User: What surface of the target, a flavohemoprotein from Gammaproteobacteria, does this nanobody cover?

Target: MNQHNLEIFNRSLQRVTSSPAFFDCFYDNFINQSDEISRFFKNRDMAQLKKKLRETLFMLAETAEGRPGLTLYIEMLGRIHKRLNVQRKHFNMWEEALLEAVKIYDDEYDDEVLAAWLYVIDEVIETMFSALEEARLKAS

Starting nanobody: DVQLQASGGGSVQAGGSLRLSCVASQNDIFKAAAGWYRQVPGSQRERVALIVLDRITYAGSVEGRFTISRDNAKNSIYLQMNNLKPEDSAVYYCRAWADRTYWGQGTQVTVSS

Backbone model:
Amino acid sequence: MNQHNLEIFNRSLQRVTSSPAFFDCFYDNFINQSDEISRFFKNRDMAQLKKKLRETLFMLAETAEGRPGLTLYIEMLGRIHKRLNVQRKHFNMWEEALLEAVKIYDDEYDDEVLAAWLYVIDEVIETMFSALEEARLKAS
Amino acid sequence: DVQLQASGGGSVQAGGSLRLSCVASQNDIFKAAAGWYRQVPGSQRERVALIVLDRITYAGSVEGRFTISRDNAKNSIYLQMNNLKPEDSAVYYCRAWADRTYWGQGTQVTVSS
């Protein structure tokens, strides 16, 4: 794990989450991408989802120290998303919505901030996707 | 409107090599981050290689055999694929992260035993 990218990610995370609207912006961006995405969130407690996403992002800021429980947590999230029939295209749409919200709310946004966020969240997506594919193969 | 054009796919026997290219229609599209993904019919797209600024990551299944590179002067990224195996057969897609995320249309790679 690159410590420099984690430091940039953590500073950017601190900046964007200082605005209470950041998570609203993210979910608006994500849910409005398609009716399919919107249906995943029908009847969901949005305040709880924002809280959980915030907690996950701050846990990712600690990834440089190789926390073993974080990998298992992300793998469990992947299995939960399998039950909801979430596919890689939906993870990609999630990533795009998150990066757009960062661009809007980080007043120091630049190519290094983009790279740092991608460095962190692409590995989360790969970990969740790997767990999703492992669960699918076991169920067959 | 930004377009990514992937090329260089084709048919090759196991053990052979191919070089994929992806050209962007505008400057600075690959500056921050770019990658290659592949998809076998009936499966989901998987990441093969990622370049973020000066850092490169590969999927474990291709490490040591594939090399991603970037040429900012030509608005291009490449994937050199050596020692190809039948399980490398897939449609390969380039991806860029710039003002937003862009995907190429794909190029087919077929590796026969």

Reply: It covers a mostly helical face, where the target's acidic E95, E96, D111, D122 and E123 surround nonpolar L114, A115 and L118. Numbering is sequential along each chain, without an antibody scheme. All structures and binding outcomes here are computed estimates, and none has been measured.

User: The first design mutates the binder's CDR2 with R55→S and I56→L. R55 grazes target N2 and N5, and I56 has no lasting contact. Is this a stronger binder?

Reply: Yes, it is predicted to be stronger and becomes the running best. Neither new residue holds a steady contact, so the interface offers no clear explanation.

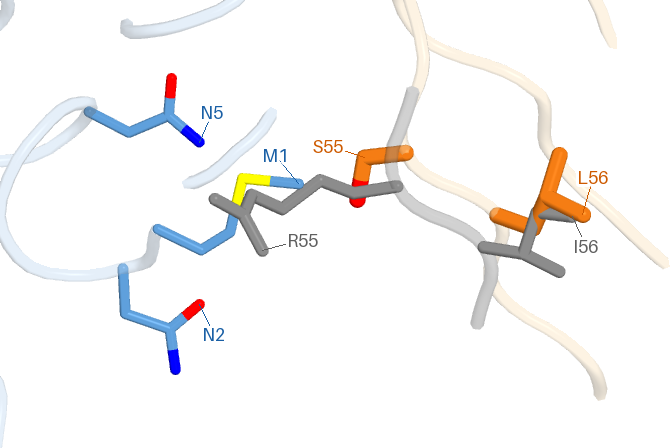
R55→S and I56→L near target M1, N2 and N5, with old side chains gray, new ones orange and target residues blue. These views use one predicted model apiece and draw its polar contacts as dashes; the text counts only contacts that most of the models share.

User: Can I order A32→V with L50→S without losing binding? A32 in CDR1 rests against target D111, and L50 in CDR2 against target D122.

Reply: Yes, predicted binding improves, and both mutations carry forward. V32 reaches target L114 and A115 as well as D111, while S50 makes no steady contact and binder L53 loses target E112. Valine's extra methyl groups may fill a nonpolar gap, though its effect is not isolated.

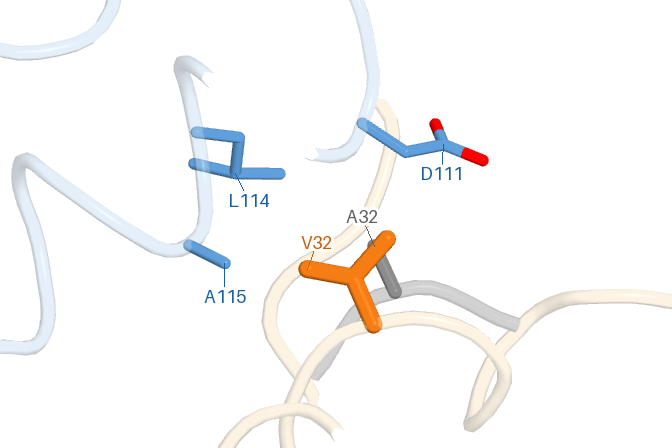
A32→V beside target D111, L114 and A115.

User: In CDR3, R95 forms a salt bridge with target E95, and D99 brushes target K103. Are R95→P and D99→S bad news?

Reply: Yes, predicted binding is far worse, and no reliable complex emerges. Proline cannot form that salt bridge and may also distort the backbone.

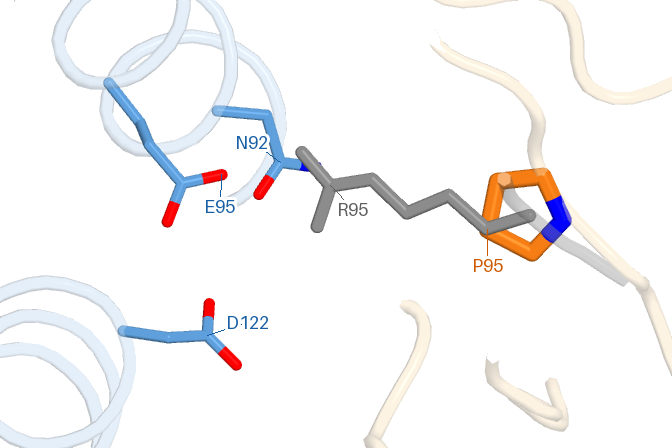
R95→P near target N92, E95 and D122.

User: Would V32→F, T57→Y, R95→K and T101→V outcompete the running best? V32 sits against target D111, L114 and A115, T57 grazes E123, R95 pairs with E95, and T101 lies on E96.

Reply: No, this design is expected to lose heavily, and its placement is uncertain. Phenylalanine may crowd valine's spot, and lysine keeps arginine's charge without its reach, but four mutations obscure the cause.

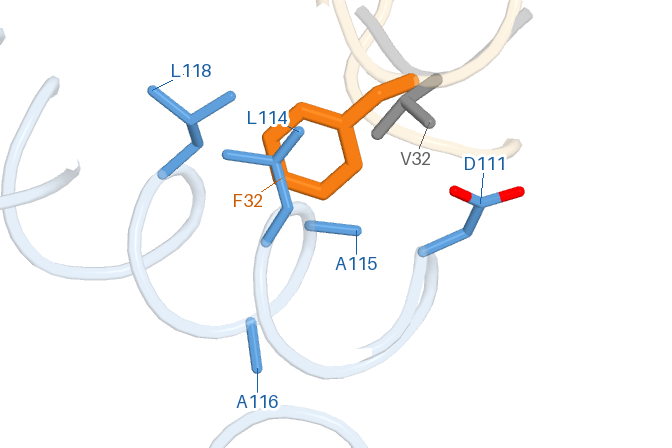
V32→F beside target D111, L114, A115 and L118.

User: Do A33→D, R95→Y, D99→A and R100→H make a stronger binder? A33 skims target L118, R95 bridges to E95, D99 brushes K103, and R100 has no steady partner.

Reply: No, the prediction is much weaker, with no trustworthy binding arrangement. Removing two arginines and placing aspartate near a leucine probably suits this acidic, partly greasy face poorly.

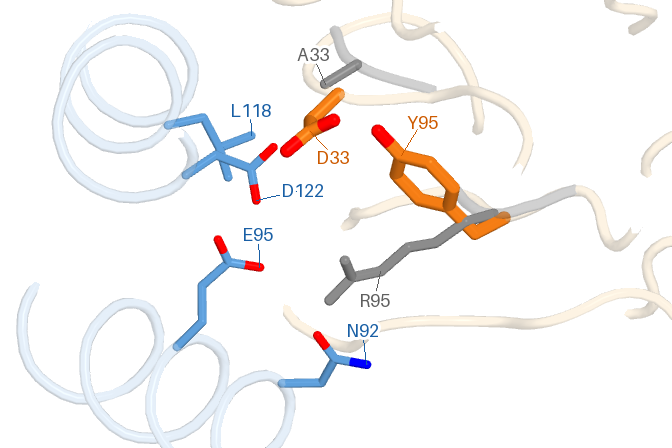
R95→Y and A33→D near target N92, E95, L118 and D122.

User: Can I safely order V52→A with R95→N? V52 in CDR2 nestles against target A115, and R95 has its salt bridge to E95.

Reply: No, computed binding drops. A52 only grazes target A115 and Y119, and N95 finds no steady partner. Despite new contacts elsewhere, binder Q44, R47 and W97 lose polar links to target R88, D122 and E95, respectively. Losing arginine's charge may unsettle the wider interface.

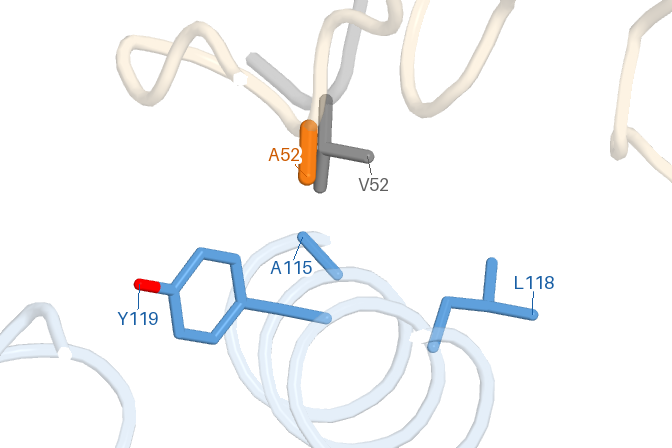
V52→A near target A115, L118 and Y119.

User: Are L53→H, W97→V, D99→S and T101→L bad news? L53 contacts target A115, W97 hydrogen-bonds to E95 and lies against L118, D99 brushes K103, and T101 rests on E96.

Reply: Yes, very bad news in the predictions. H53 keeps target A115, S99 skims E96, and L101 moves to N92. V97 retains L118 but cannot hydrogen-bond to E95 as tryptophan's ring does, which may contribute. Binder R47 also loses target D122, which now pairs with binder R95.

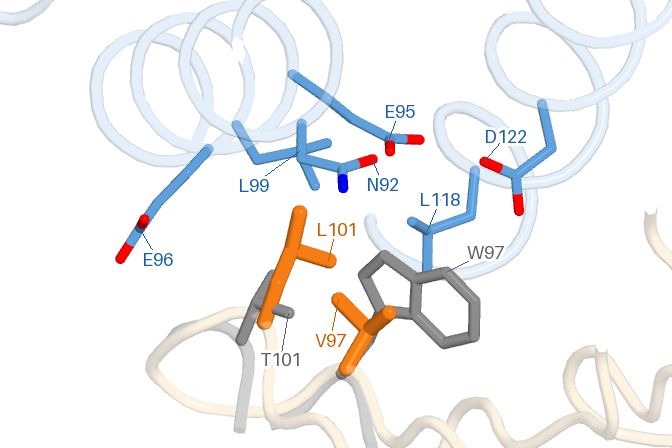
W97→V and T101→L near target N92, E95, E96 and L118.

User: Would S50→L, V52→A, L56→T and T57→A, all in CDR2, beat the running best? S50 and L56 lack steady contacts, V52 meets target A115, and T57 grazes E123.

Reply: Yes, the predictions favor this design, and all four mutations carry forward. The restored L50 presses against target L118 and D122, A52 keeps A115, T56 brushes Y119, and A57 has no lasting contact. Binder L53 regains target E112, and binder S55 hydrogen-bonds to target N2 and N5. Smaller side chains may let the loop settle closer. V52→A appears here too, which points to R95→N as the likelier problem in their earlier pairing.

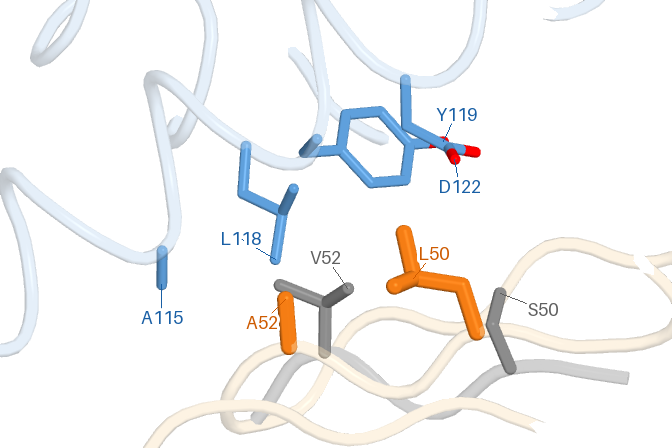
V52→A and S50→L beside target A115, L118, Y119 and D122.

User: Is a design with V32→Y, S55→R, T56→R and T101→S stronger? V32 touches target D111, L114 and A115, while S55 bonds to N2 and N5 and leans on Y119. T56 brushes Y119, and T101 now hydrogen-bonds to E96.

Reply: No, it is modelled as far weaker, without a dependable docking position. Three bulky replacements may overcrowd the interface, even though arginine's charge complements the target overall.

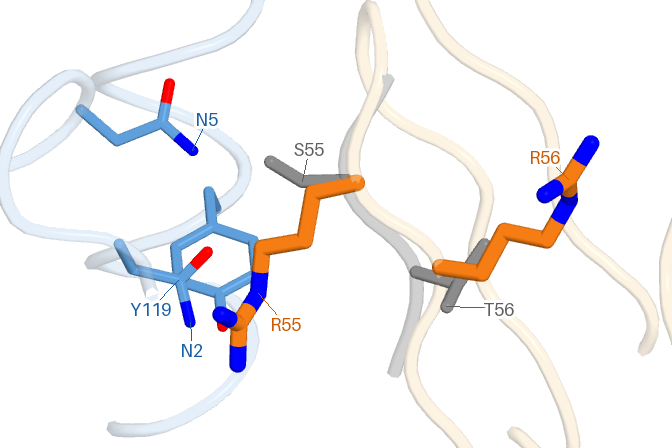
S55→R and T56→R near target N2, N5 and Y119.

User: Can I order V32→Y with W97→Y and keep binding? V32 covers target D111, L114 and A115, and W97 spans E95 and L118, with a hydrogen bond to E95.

Reply: No, expected binding falls sharply, and the complex is unresolved. Tyrosine may be too large at binder position 32, echoing the phenylalanine design, or may miss tryptophan's hydrogen-bond geometry at 97.

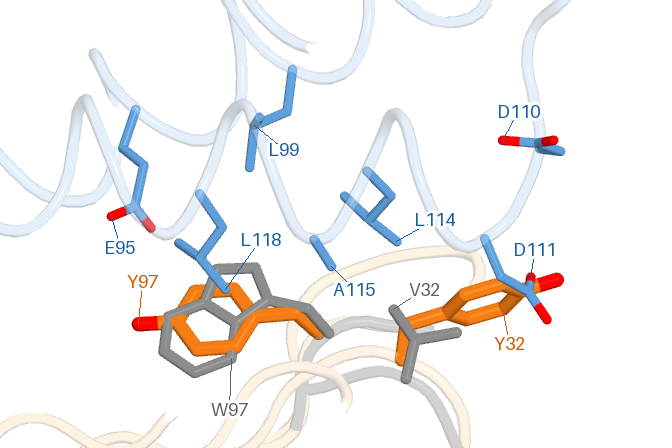
W97→Y and V32→Y near target E95, D111, L114, A115 and L118.

User: Are L53→Y and R95→Y bad news? L53 lies against target E112 and A115, while R95 now bridges to both E95 and E96 and touches N92.

Reply: Yes, predicted binding is much worse, with no convincing fit. A neutral tyrosine cannot replace two salt bridges, a plausible cause, although the larger ring at 53 could also matter.

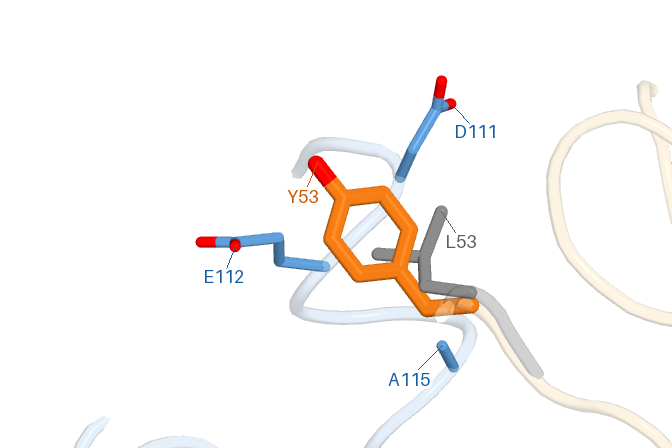
L53→Y beside target D111, E112 and A115.

User: Would A33→P, L53→F, S55→T and R95→S outcompete the running best? A33 skims target L118, L53 meets E112 and A115, S55 engages N2, N5 and Y119, and R95 engages N92, E95 and E96.

Reply: No, it is predicted to lose by a wide margin, and its position cannot be trusted. Serine gives up the charge at 95, and proline may disturb the backbone at 33.

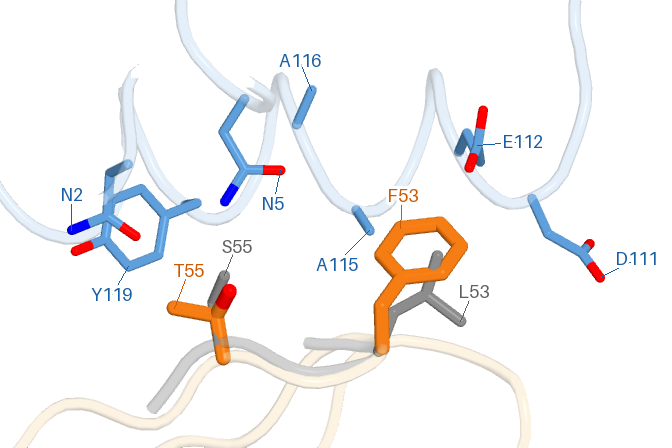
L53→F and S55→T near target N2, N5, E112, A115 and Y119.

User: Do K31→L, A33→P, L50→D and W97→G give a stronger binder? K31 forms a salt bridge with target D111, A33 skims L118, L50 covers L118 and D122, and W97 spans E95 and L118.

Reply: No, computed binding is far weaker, and no credible complex forms. The mutations remove a salt bridge and a large ring while putting negative charge near target D122, and any of these could hurt.

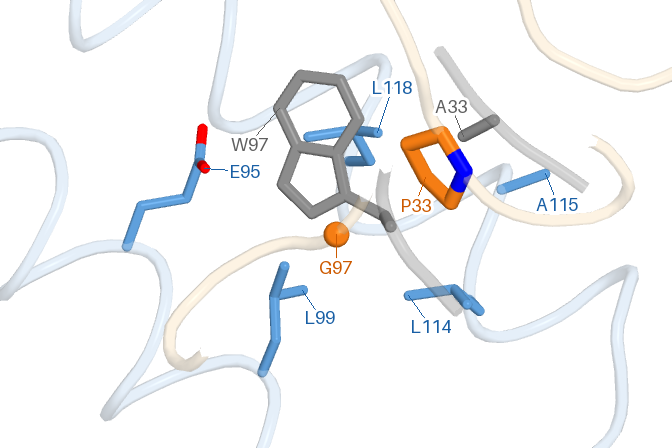
W97→G and A33→P near target E95, L114, A115 and L118.

User: Can I order L50→I with L53→S without losing binding? L50 contacts target L118 and D122, and L53 contacts E112 and A115.

Reply: No, binding is expected to drop. I50 keeps target D122 but loses L118, and S53 only grazes A115. Reduced nonpolar contact along this helix is a likely reason.

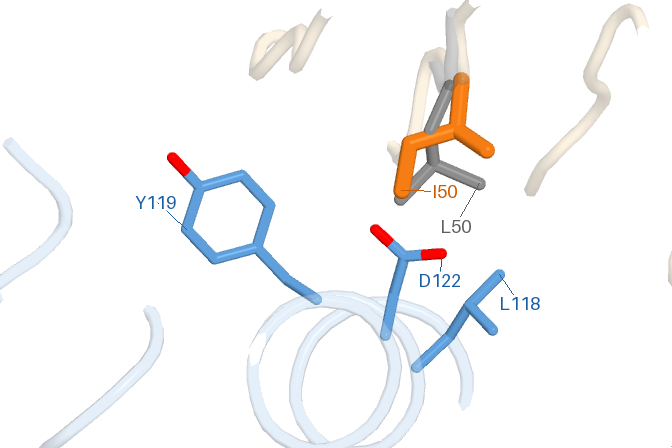
L50→I beside target L118, Y119 and D122.

User: Are A52→I and W97→M bad news? A52 sits against target A115, and W97 touches L118 and hydrogen-bonds to E95.

Reply: Yes, the modelled loss is large. I52 reaches target A115 and L118, but binder L50 loses both its contacts, and M97 keeps only L118. Isoleucine may displace its neighbor, and methionine lacks tryptophan's hydrogen-bond donor.

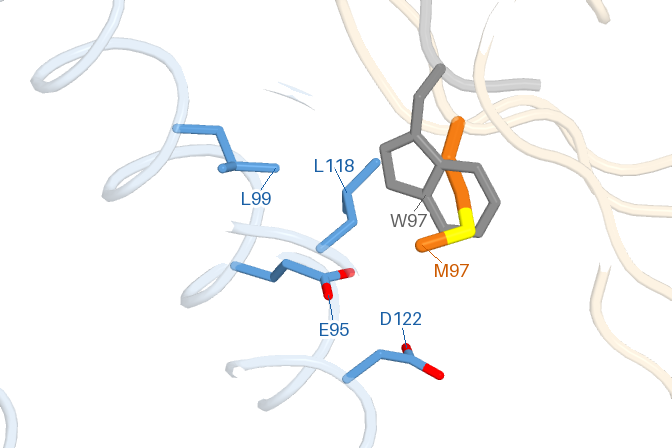
W97→M near target E95, L99, L118 and D122.

User: Which design comes out best, and what does this target want?

Reply: The best carries A32→V, V52→A, R55→S, I56→T and T57→A. It is predicted to bind far better than the start, with a confidently modelled interface.

Final nanobody: DVQLQASGGGSVQAGGSLRLSCVASQNDIFKVAAGWYRQVPGSQRERVALIALDSTAYAGSVEGRFTISRDNAKNSIYLQMNNLKPEDSAVYYCRAWADRTYWGQGTQVTVSS

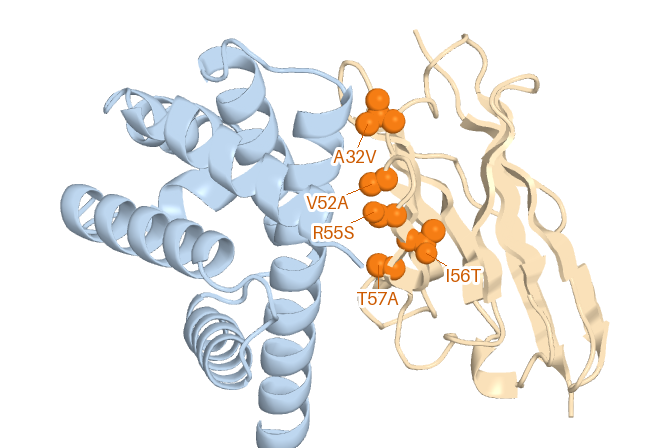
The final complex, with the target pale blue, the binder pale orange and side chains that differ from the start as orange spheres.

The predictions favor positive charges facing the target's acids: binder K31 at D111, R47 at D122 and E123, and R95 at E95 and E96. Binder W97 supplies both a hydrogen bond to target E95 and a broad ring against L118. Framework Q44 and R45, which no design mutates, hold the edge around target R88.

Along the target helix from D111 to D122, they favor modest nonpolar side chains at binder V32, L50, A52 and L53. Small polar S55 and T101 add hydrogen bonds to target N2, N5 and E96.

They argue against replacing binder R95 or W97, or putting aromatic rings at 32 or 53. Every design doing so fares worse, though always alongside other mutations, so each position's share remains an inference.